# A nanobody against the helical surface of YfcL

The target is the YfcL protein of Ferrimonas, or possibly one domain of it. The site is mostly helical and mixes aromatic and aliphatic side chains with glycines and acidic residues.

Target sequence: MLERWDEICHQWVAEHLENGSDDEVFASGYLQGHFAVVLAGLEQQAEVSLTDLESRMEAHLEQARSELAPGDMALVQGAWAELAQRLS

Starting nanobody: QWQLVESGGGLVQAGGSLRLSCTASGFTGRIFYFAWYRQTAGNEREWVAFINLLGFTLYAKSVKGRFTISRDNAKNTVYLQMNSLKPEDTAVYYCATRGIVSSEGQGKRYWGQGTPVTVSS

Backbone model:
């Protein structure tokens, strides 16, 4: 499951790198960094659910507000919504 | 005001290696990512490799296993180590980044002038 989620994320970022706007490349690339950290943390759990992933991602994104301008934060939040649809 | 300067391109025989570099100057904030693209005559730019601030990397399928991207944050420099080069790798190679601070409220990718790479058979 974690391996599948990782593959979905990598393909999604690659799609934006190949064909995306400047904002899409930024937002997907930034989000992938947090996603990779979350997946690494989830490897420590015996059982992992999509709800676990979503909860950790939302916590990571809330912390990102301290380093991103509001416009960039909005782009990253939209990117998470897009990726989360692909994971379900 | 932003400047990306690529270097390291040249002529090399198939099977050879080159190392490209790209230095960002005039930048006043954090650089979240660098990417390498390449362009052949009459075609659109094609993505090659990506590295973010944390060192996570992605590669286009055509170069995975042969090319390695890396960065030196202290020098604001990205590198592309190109091994096992093929004639189809012949292109002008561009580095790209996106400004993280935009006073106009829009983000744009910034491109270097490009460094030509020719791989002869």
């Amino acid at each position: 499951m974690l391996e599948r989620w990782d593959e979905i994320c990598h393909q999604w970022v690659a799609e934006h790198l190949e064909n995306g706007s400047d904002d899409e490349v930024f937002a997907s690339g930034y989000l992938q960094g947090h996603f990779a950290v979350v997946l690494a943390g989830l490897e420590q759990q015996a059982e992992v659910s999509l709800t676990d992933l979503e909860s950790r991602m939302e916590a990571h994104l809330e912390q990102a507000r301290s380093e991103l301008a509001p416009g960039d934060m909005a782009l990253v939040q939209g990117a998470w919504a897009e990726l989360a649809q692909r994971l379900s | 005001q932003w400047q990306l300067v690529e270097s390291g391109g040249g002529l090399v025989q198939a099977g050879g290696s080159l190392r490209l570099s790209c230095t960002a100057s005039g930048f006043t904030g954090r650089i979240f990512y660098f990417a390498w693209y390449r362009q052949t005559a009459g075609n659109e730019r094609e993505w090659v490799a990506f590295i973010n601030l944390l060192g996570f990397t992605l590669y286009a399928k055509s170069v995975k296993g042969r090319f390695t991207i890396s960065r030196d944050n202290a020098k604001n420099t990205v590198y592309l180590q190109m091994n096992s080069l093929k004639p189809e790798d012949t292109a002008v190679y561009y580095c790209a980044t996106r400004g993280i601070v935009s006073s106009e409220g829009q983000g744009k990718r910034y491109w270097g002038q490009g460094t030509p790479v020719t791989v002869s058979s």

All structures and changes in binding described here come from computation, not experiment. Numbering runs sequentially along each chain rather than by an antibody scheme, and residues belong to the binder unless marked as the target's. Each mutant is made from, and compared with, the best design so far, called the incumbent.

## CDR2 and the helix around target Gly33

The first edit, p.Leu53Tyr, replaces a CDR2 leucine that has no stable contact with the target. The modelled interface is likely better, and this mutant becomes the incumbent. Tyr53 lies against target Tyr30, suggesting that a ring reaches a surface the leucine misses.

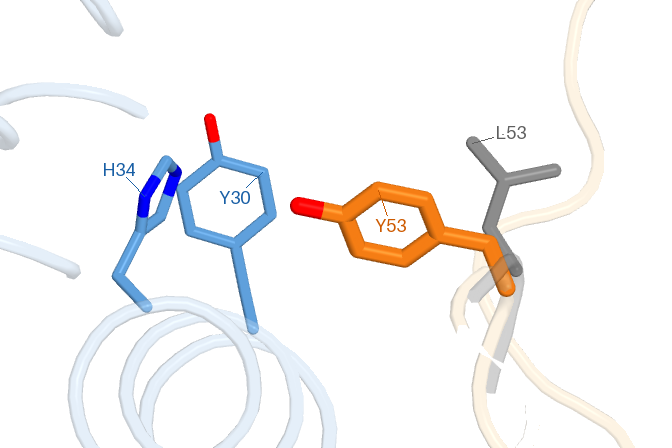
The edit p.Leu53Tyr beside target Tyr30 and His34, with the old side chain gray, the new one orange and target residues blue. Each close-up shows one of several predicted models, with close polar atoms joined by dashes; only those that persist from model to model count as bonds in the text.

Next door, p.Leu54Tyr replaces a leucine resting on target Gly33. It is predicted to leave a poorer binder. Tyr54 still covers the glycine, but Tyr53 loses target Tyr30 and Trp47 loses target Ala14. Extra bulk so near the helix may displace the binder.

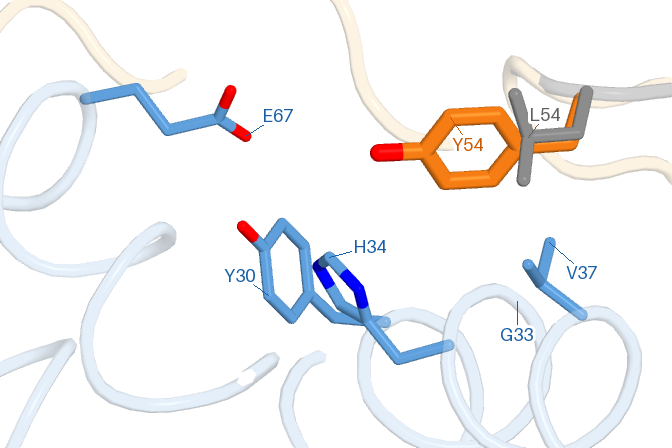
The edit p.Leu54Tyr near target Tyr30, Gly33, His34 and Val37.

The mutant p.Phe50Val/p.Asn52Ser/p.Arg109Thr alters a ring on target Leu17, a hydrogen-bond partner of target Gln32, and a CDR3 arginine that pairs with target Asp22 and contacts target Gly20 and Val25. Together these edits strongly disfavor predicted binding. Val50 and Thr109 still touch target Leu17 and Asp22 respectively, but the hydrogen bonds and salt bridge disappear. No single edit can be blamed.

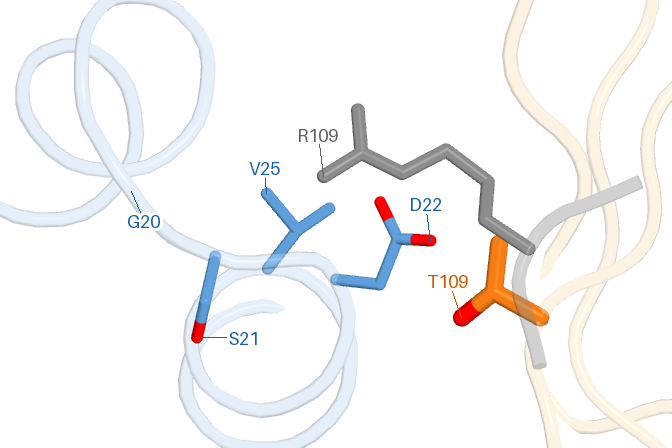
The edit p.Arg109Thr near target Gly20, Ser21, Asp22 and Val25.

## The aspartates near target Phe26

In CDR3, p.Arg98Met replaces an arginine that bridges target Asp23 and Asp72 while leaning on target Phe26. Computed affinity declines. Met98 meets target Val25 and Phe26, but nonpolar contact apparently cannot replace the charge pairing.

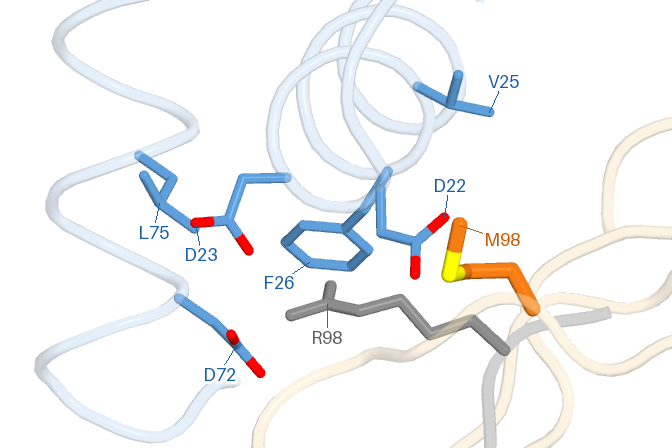
The edit p.Arg98Met among target Asp23, Val25, Phe26 and Asp72.

## The patch around target Val13

The edits p.Tyr53Phe/p.Leu58Ile/p.Ser103Gly change the ring on target Tyr30, a CDR2 leucine on target His10 and Val13, and a CDR3 serine with no lasting partner. The modelled interface is likely on a par with that of the incumbent, which stays. Phe53 touches target Tyr30 and His34, while Ile58 keeps the leucine's partners and adds target Leu17. Both plausibly preserve the chemistry that matters.

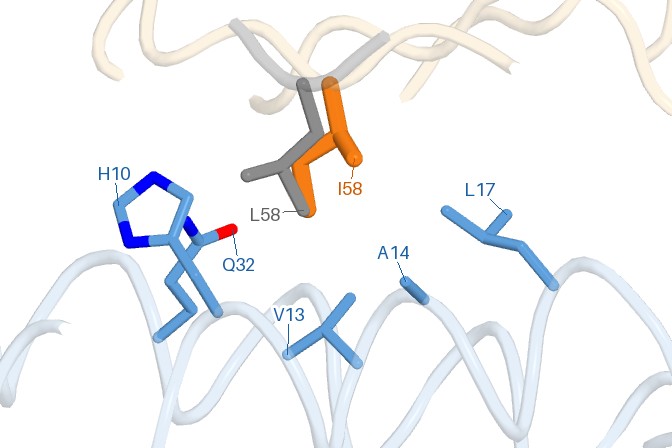
The edit p.Leu58Ile near target His10, Val13 and Leu17.

With p.Leu58Gly, the side chain covering target His10 and Val13 is removed. The prediction is a far poorer binder. No reliable binding arrangement emerges, so lost nonpolar packing is only an inferred cause.

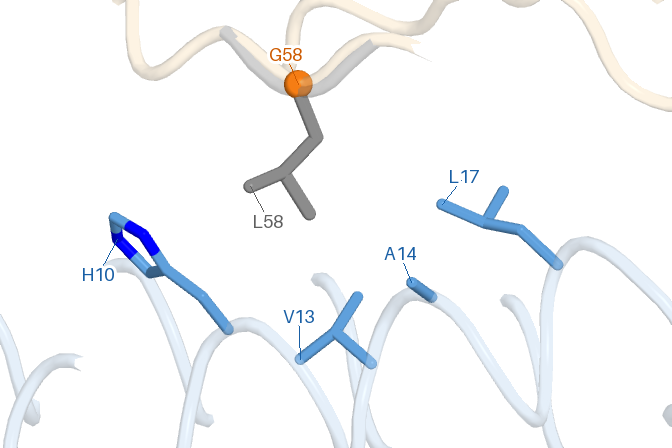
The p.Leu58Gly mutant laid onto the earlier design's pose, near target His10, Val13 and Leu17.

The edit p.Leu58Lys gives that same leucine position a long, charged side chain. It strongly disfavors predicted binding. Again the binder cannot be placed with confidence; burying a charge against this largely nonpolar patch is probably costly.

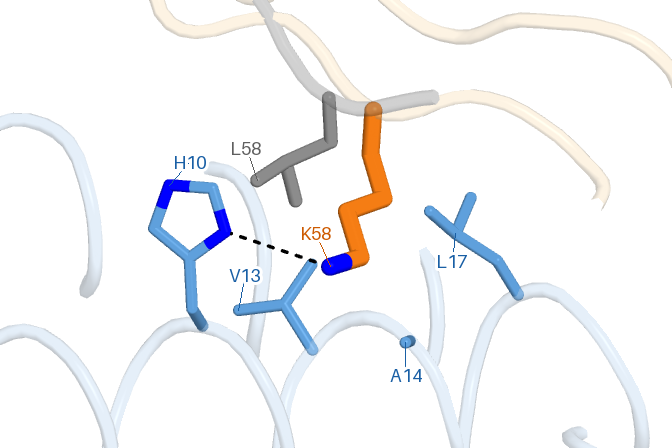
The edit p.Leu58Lys with target His10, Val13, Ala14 and Leu17.

## CDR3 and CDR1 around target Leu68 and Phe26

In CDR3, p.Gly105His replaces a glycine that grazes target Ala69, Gly71 and Asp72. Expected affinity holds steady, and the incumbent is retained. His105 finds no consistent partner, so its ring seems to add little.

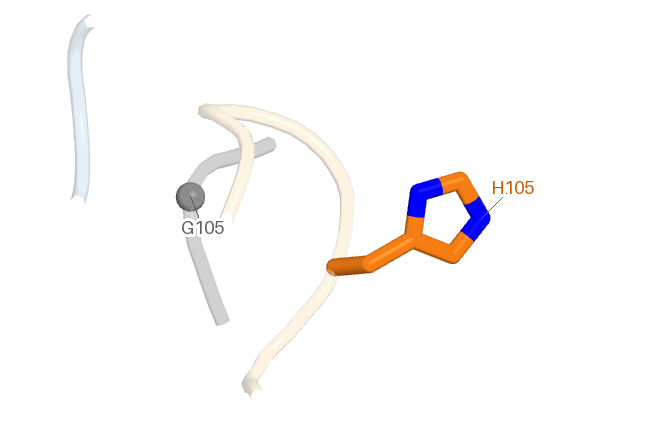
The edit p.Gly105His, with the old binder laid onto the new pose and no target residue close enough to draw.

In CDR1, p.Phe32Ala trims a ring that contacts target Phe26, Tyr30 and Leu68. The modelled interface is likely better than the incumbent's, and the edit is carried forward. Ala32 keeps only target Phe26, but Tyr53 gains a hydrogen bond to the backbone of target Tyr30 and contact with target Gly33, while Phe56 reaches target Gln32. The smaller residue may let CDR2 settle closer.

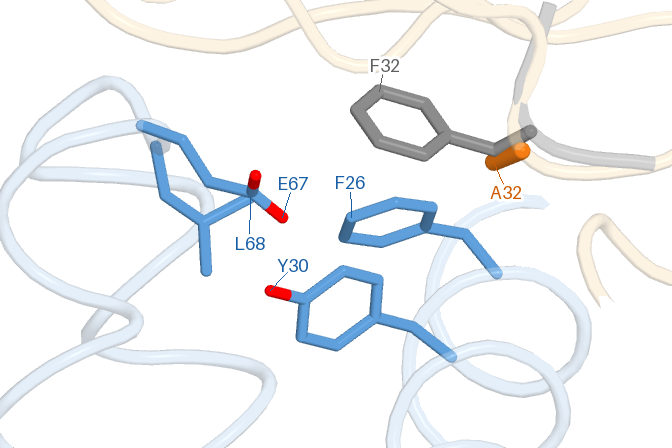
The edit p.Phe32Ala near target Phe26, Tyr30, Glu67 and Leu68.

The adjacent edit, p.Tyr33Val, trims a ring lying on target Val25 and Phe26. It is predicted to give a much poorer binder. Val33 only brushes target Phe26 and Tyr30, and Tyr53 loses its newly gained contacts. Valine appears too short to fill this space.

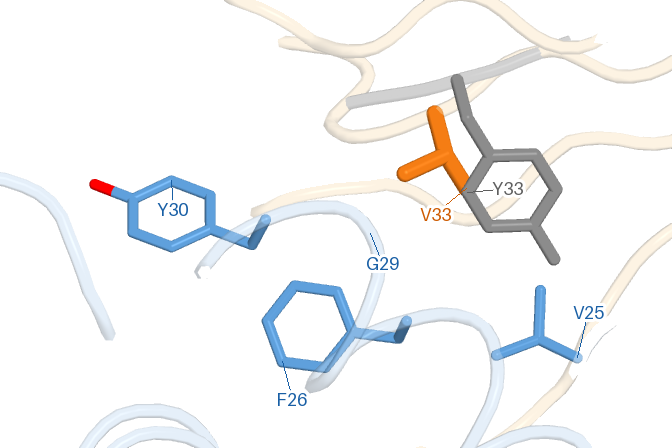
The edit p.Tyr33Val near target Val25, Phe26, Gly29 and Tyr30.

## Around target Tyr30 and Glu67

The edit p.Tyr53Lys replaces a tyrosine that now rests on target Tyr30 and Gly33 and hydrogen-bonds to the target backbone at Tyr30 and His34. In the model, it disfavors binding. Lys53 retains only contact with target Tyr30, probably because a flexible chain covers the helix less well than a ring.

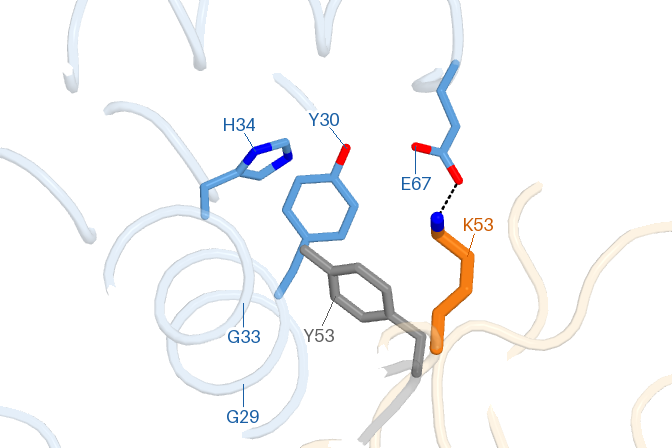
The edit p.Tyr53Lys near target Tyr30, Gly33, His34 and Glu67.

In CDR3, p.Ser102Asp puts a charge in place of a serine that skims target Glu67, Leu68 and Ala69. Predicted affinity is about the same, and the edit is not kept. Asp102 has no stable partner, and Gly105 and Gln106 lose their contacts, which suggests that these contribute little.

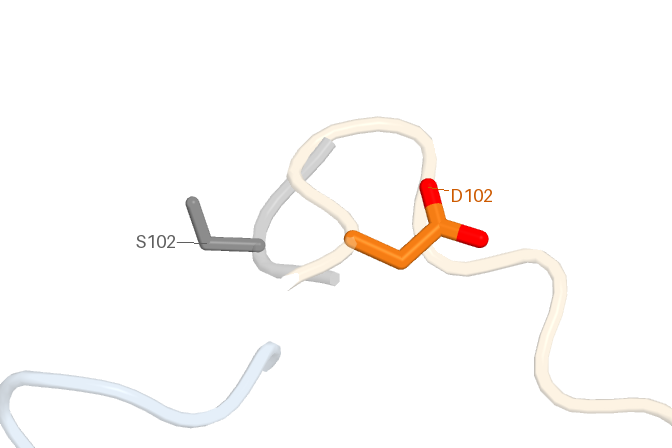
The edit p.Ser102Asp, with the old binder laid onto the new pose and no target residue within drawing range.

With p.Tyr53Leu, the ring on target Tyr30 and Gly33 reverts to the starting residue. The computed interface is likely worse than the incumbent's. Leu53 holds neither the packing nor the hydrogen bonds, supporting a preference for an aromatic residue here.

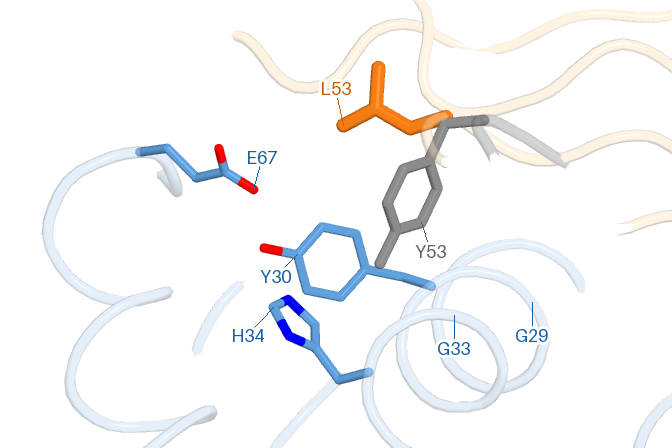
The edit p.Tyr53Leu near target Tyr30, Gly33 and His34.

The edit p.Ser102Gly removes the serine side chain at the fringe of target Glu67, Leu68 and Ala69. Binding is predicted to be essentially unchanged, so the incumbent stands. Gly102 makes the same faint contacts, implying that the side chain is dispensable.

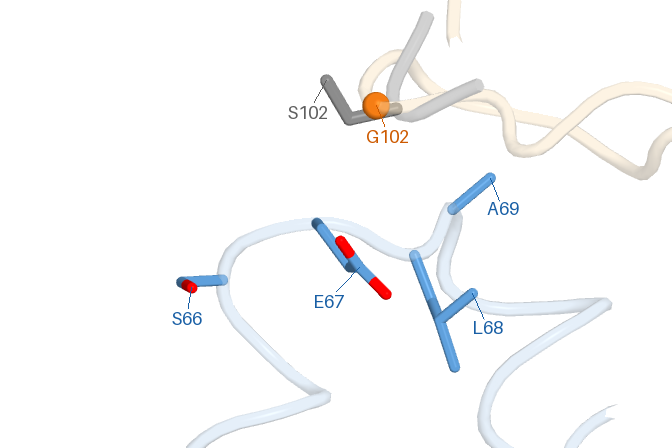
The edit p.Ser102Gly beside target Ser66, Glu67, Leu68 and Ala69.

## CDR3 at target Asp22

On its own, p.Arg109Thr shortens the residue that lies against target Asp22 and forms a salt bridge with it. The edit favors predicted binding and joins the incumbent. Thr109 still touches the aspartate, and framework Trp111 gains a hydrogen bond to it, perhaps because the shorter neighbor allows access. The earlier triple mutant containing this edit may therefore have suffered from its changes at 50 and 52, although its background differed.

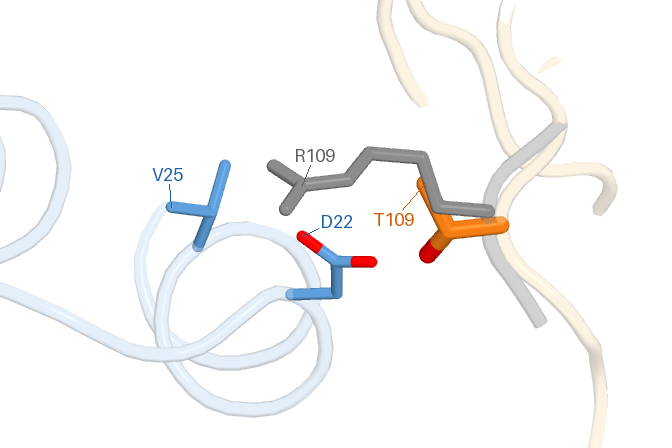
The edit p.Arg109Thr beside target Asp22 and Val25.

## Across CDR2 and CDR3

The mutant p.Leu54Ala/p.Thr57Ile/p.Gly105Glu changes the leucine on target Gly33, a threonine without a steady partner, and a glycine whose backbone hydrogen-bonds to that of target Gly71. Computed affinity improves, and all three edits are kept. Ala54 only grazes target Gln32 and Gly33, and neither Ile57 nor Glu105 holds a contact. However, Glu104 now lies on target Ala69 and Pro70 and hydrogen-bonds to the backbone of target Gly71. A CDR3 rearrangement may help, but no individual edit can be credited.

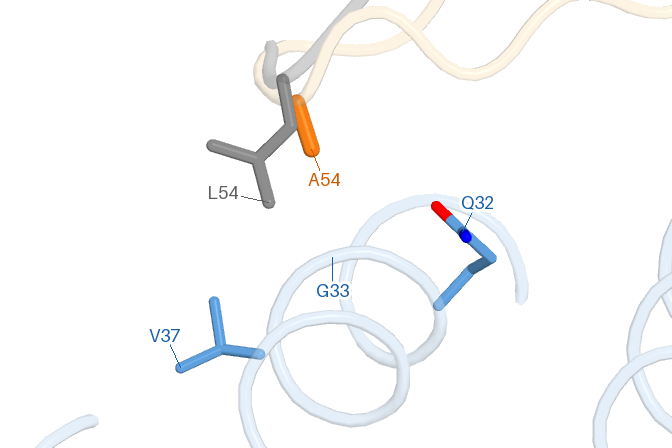
The edit p.Leu54Ala near target Gln32, Gly33 and Val37.

The edit p.Gly99Pro stiffens CDR3 at a glycine in slight contact with target Phe26. The modelled interface is likely equal to that of the incumbent, which remains. Pro99 has no firm contact. Glu104 lets go of the target while Ser102 and Glu105 engage it, changes that may offset each other.

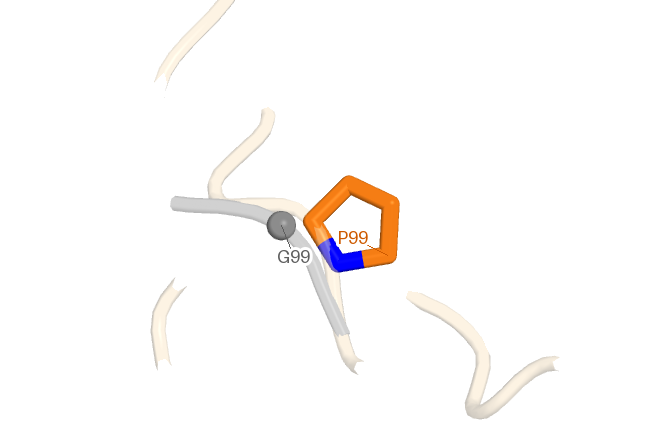
The edit p.Gly99Pro, with no target residue near enough to show.

The edits p.Phe50Glu/p.Leu58Lys/p.Arg98Lys replace the ring on target Leu17 and Gly29, the leucine on target Val13, Ala14 and Leu17, and the arginine bridging target Asp23 and Asp72. They are predicted to leave a far poorer binder. The nanobody adopts a different pose in which the new side chains make little or no contact. Charge on the nonpolar face is a plausible cause, consistent with p.Leu58Lys alone, though the three effects cannot be separated.

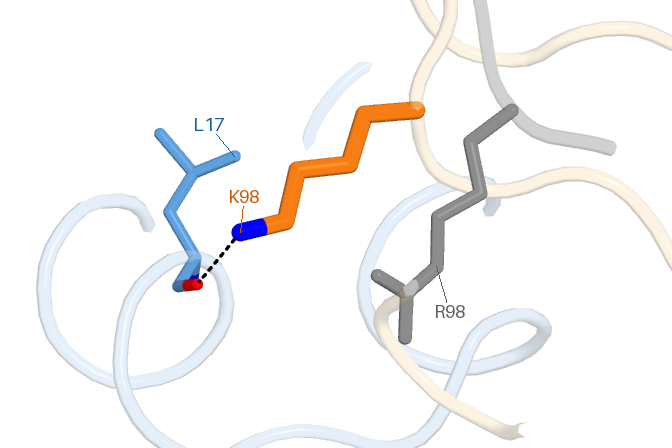
The edit p.Arg98Lys near target Leu17, with the old binder laid onto the new pose.

## What the site asks of a binder

The best design overall carries p.Phe32Ala/p.Leu53Tyr/p.Leu54Ala/p.Thr57Ile/p.Gly105Glu/p.Arg109Thr. It is predicted to bind far better than the start, and its interface is modelled with confidence.

Final sequence: QWQLVESGGGLVQAGGSLRLSCTASGFTGRIAYFAWYRQTAGNEREWVAFINYAGFILYAKSVKGRFTISRDNAKNTVYLQMNSLKPEDTAVYYCATRGIVSSEEQGKTYWGQGTPVTVSS

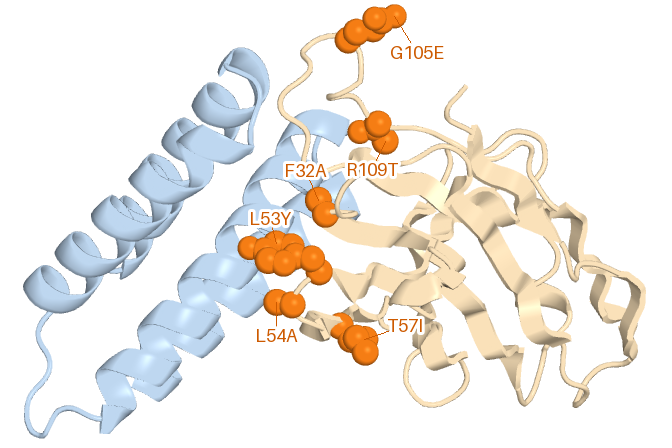
The whole final complex, with the target pale blue, the binder pale orange and side chains that differ from the start as orange spheres.

The predictions favor an aliphatic side chain at binder position 58 against target Val13 and Leu17, tyrosine at 33 over target Val25 and Phe26, an aromatic ring at 53 beside target Tyr30, and arginine at 98 between target Asp23 and Asp72. Phe50 and Asn52 also seem worth keeping, although they are changed only in combinations.

Smaller residues are favored at 32 and 109, and alanine is accommodated at 54. Positions 99, 102 and 105 tolerate the substitutions tried. The predictions argue against glycine or lysine at 58, a short side chain at 33, leucine or lysine at 53, a bulky ring at 54, and loss of the positive charge at 98.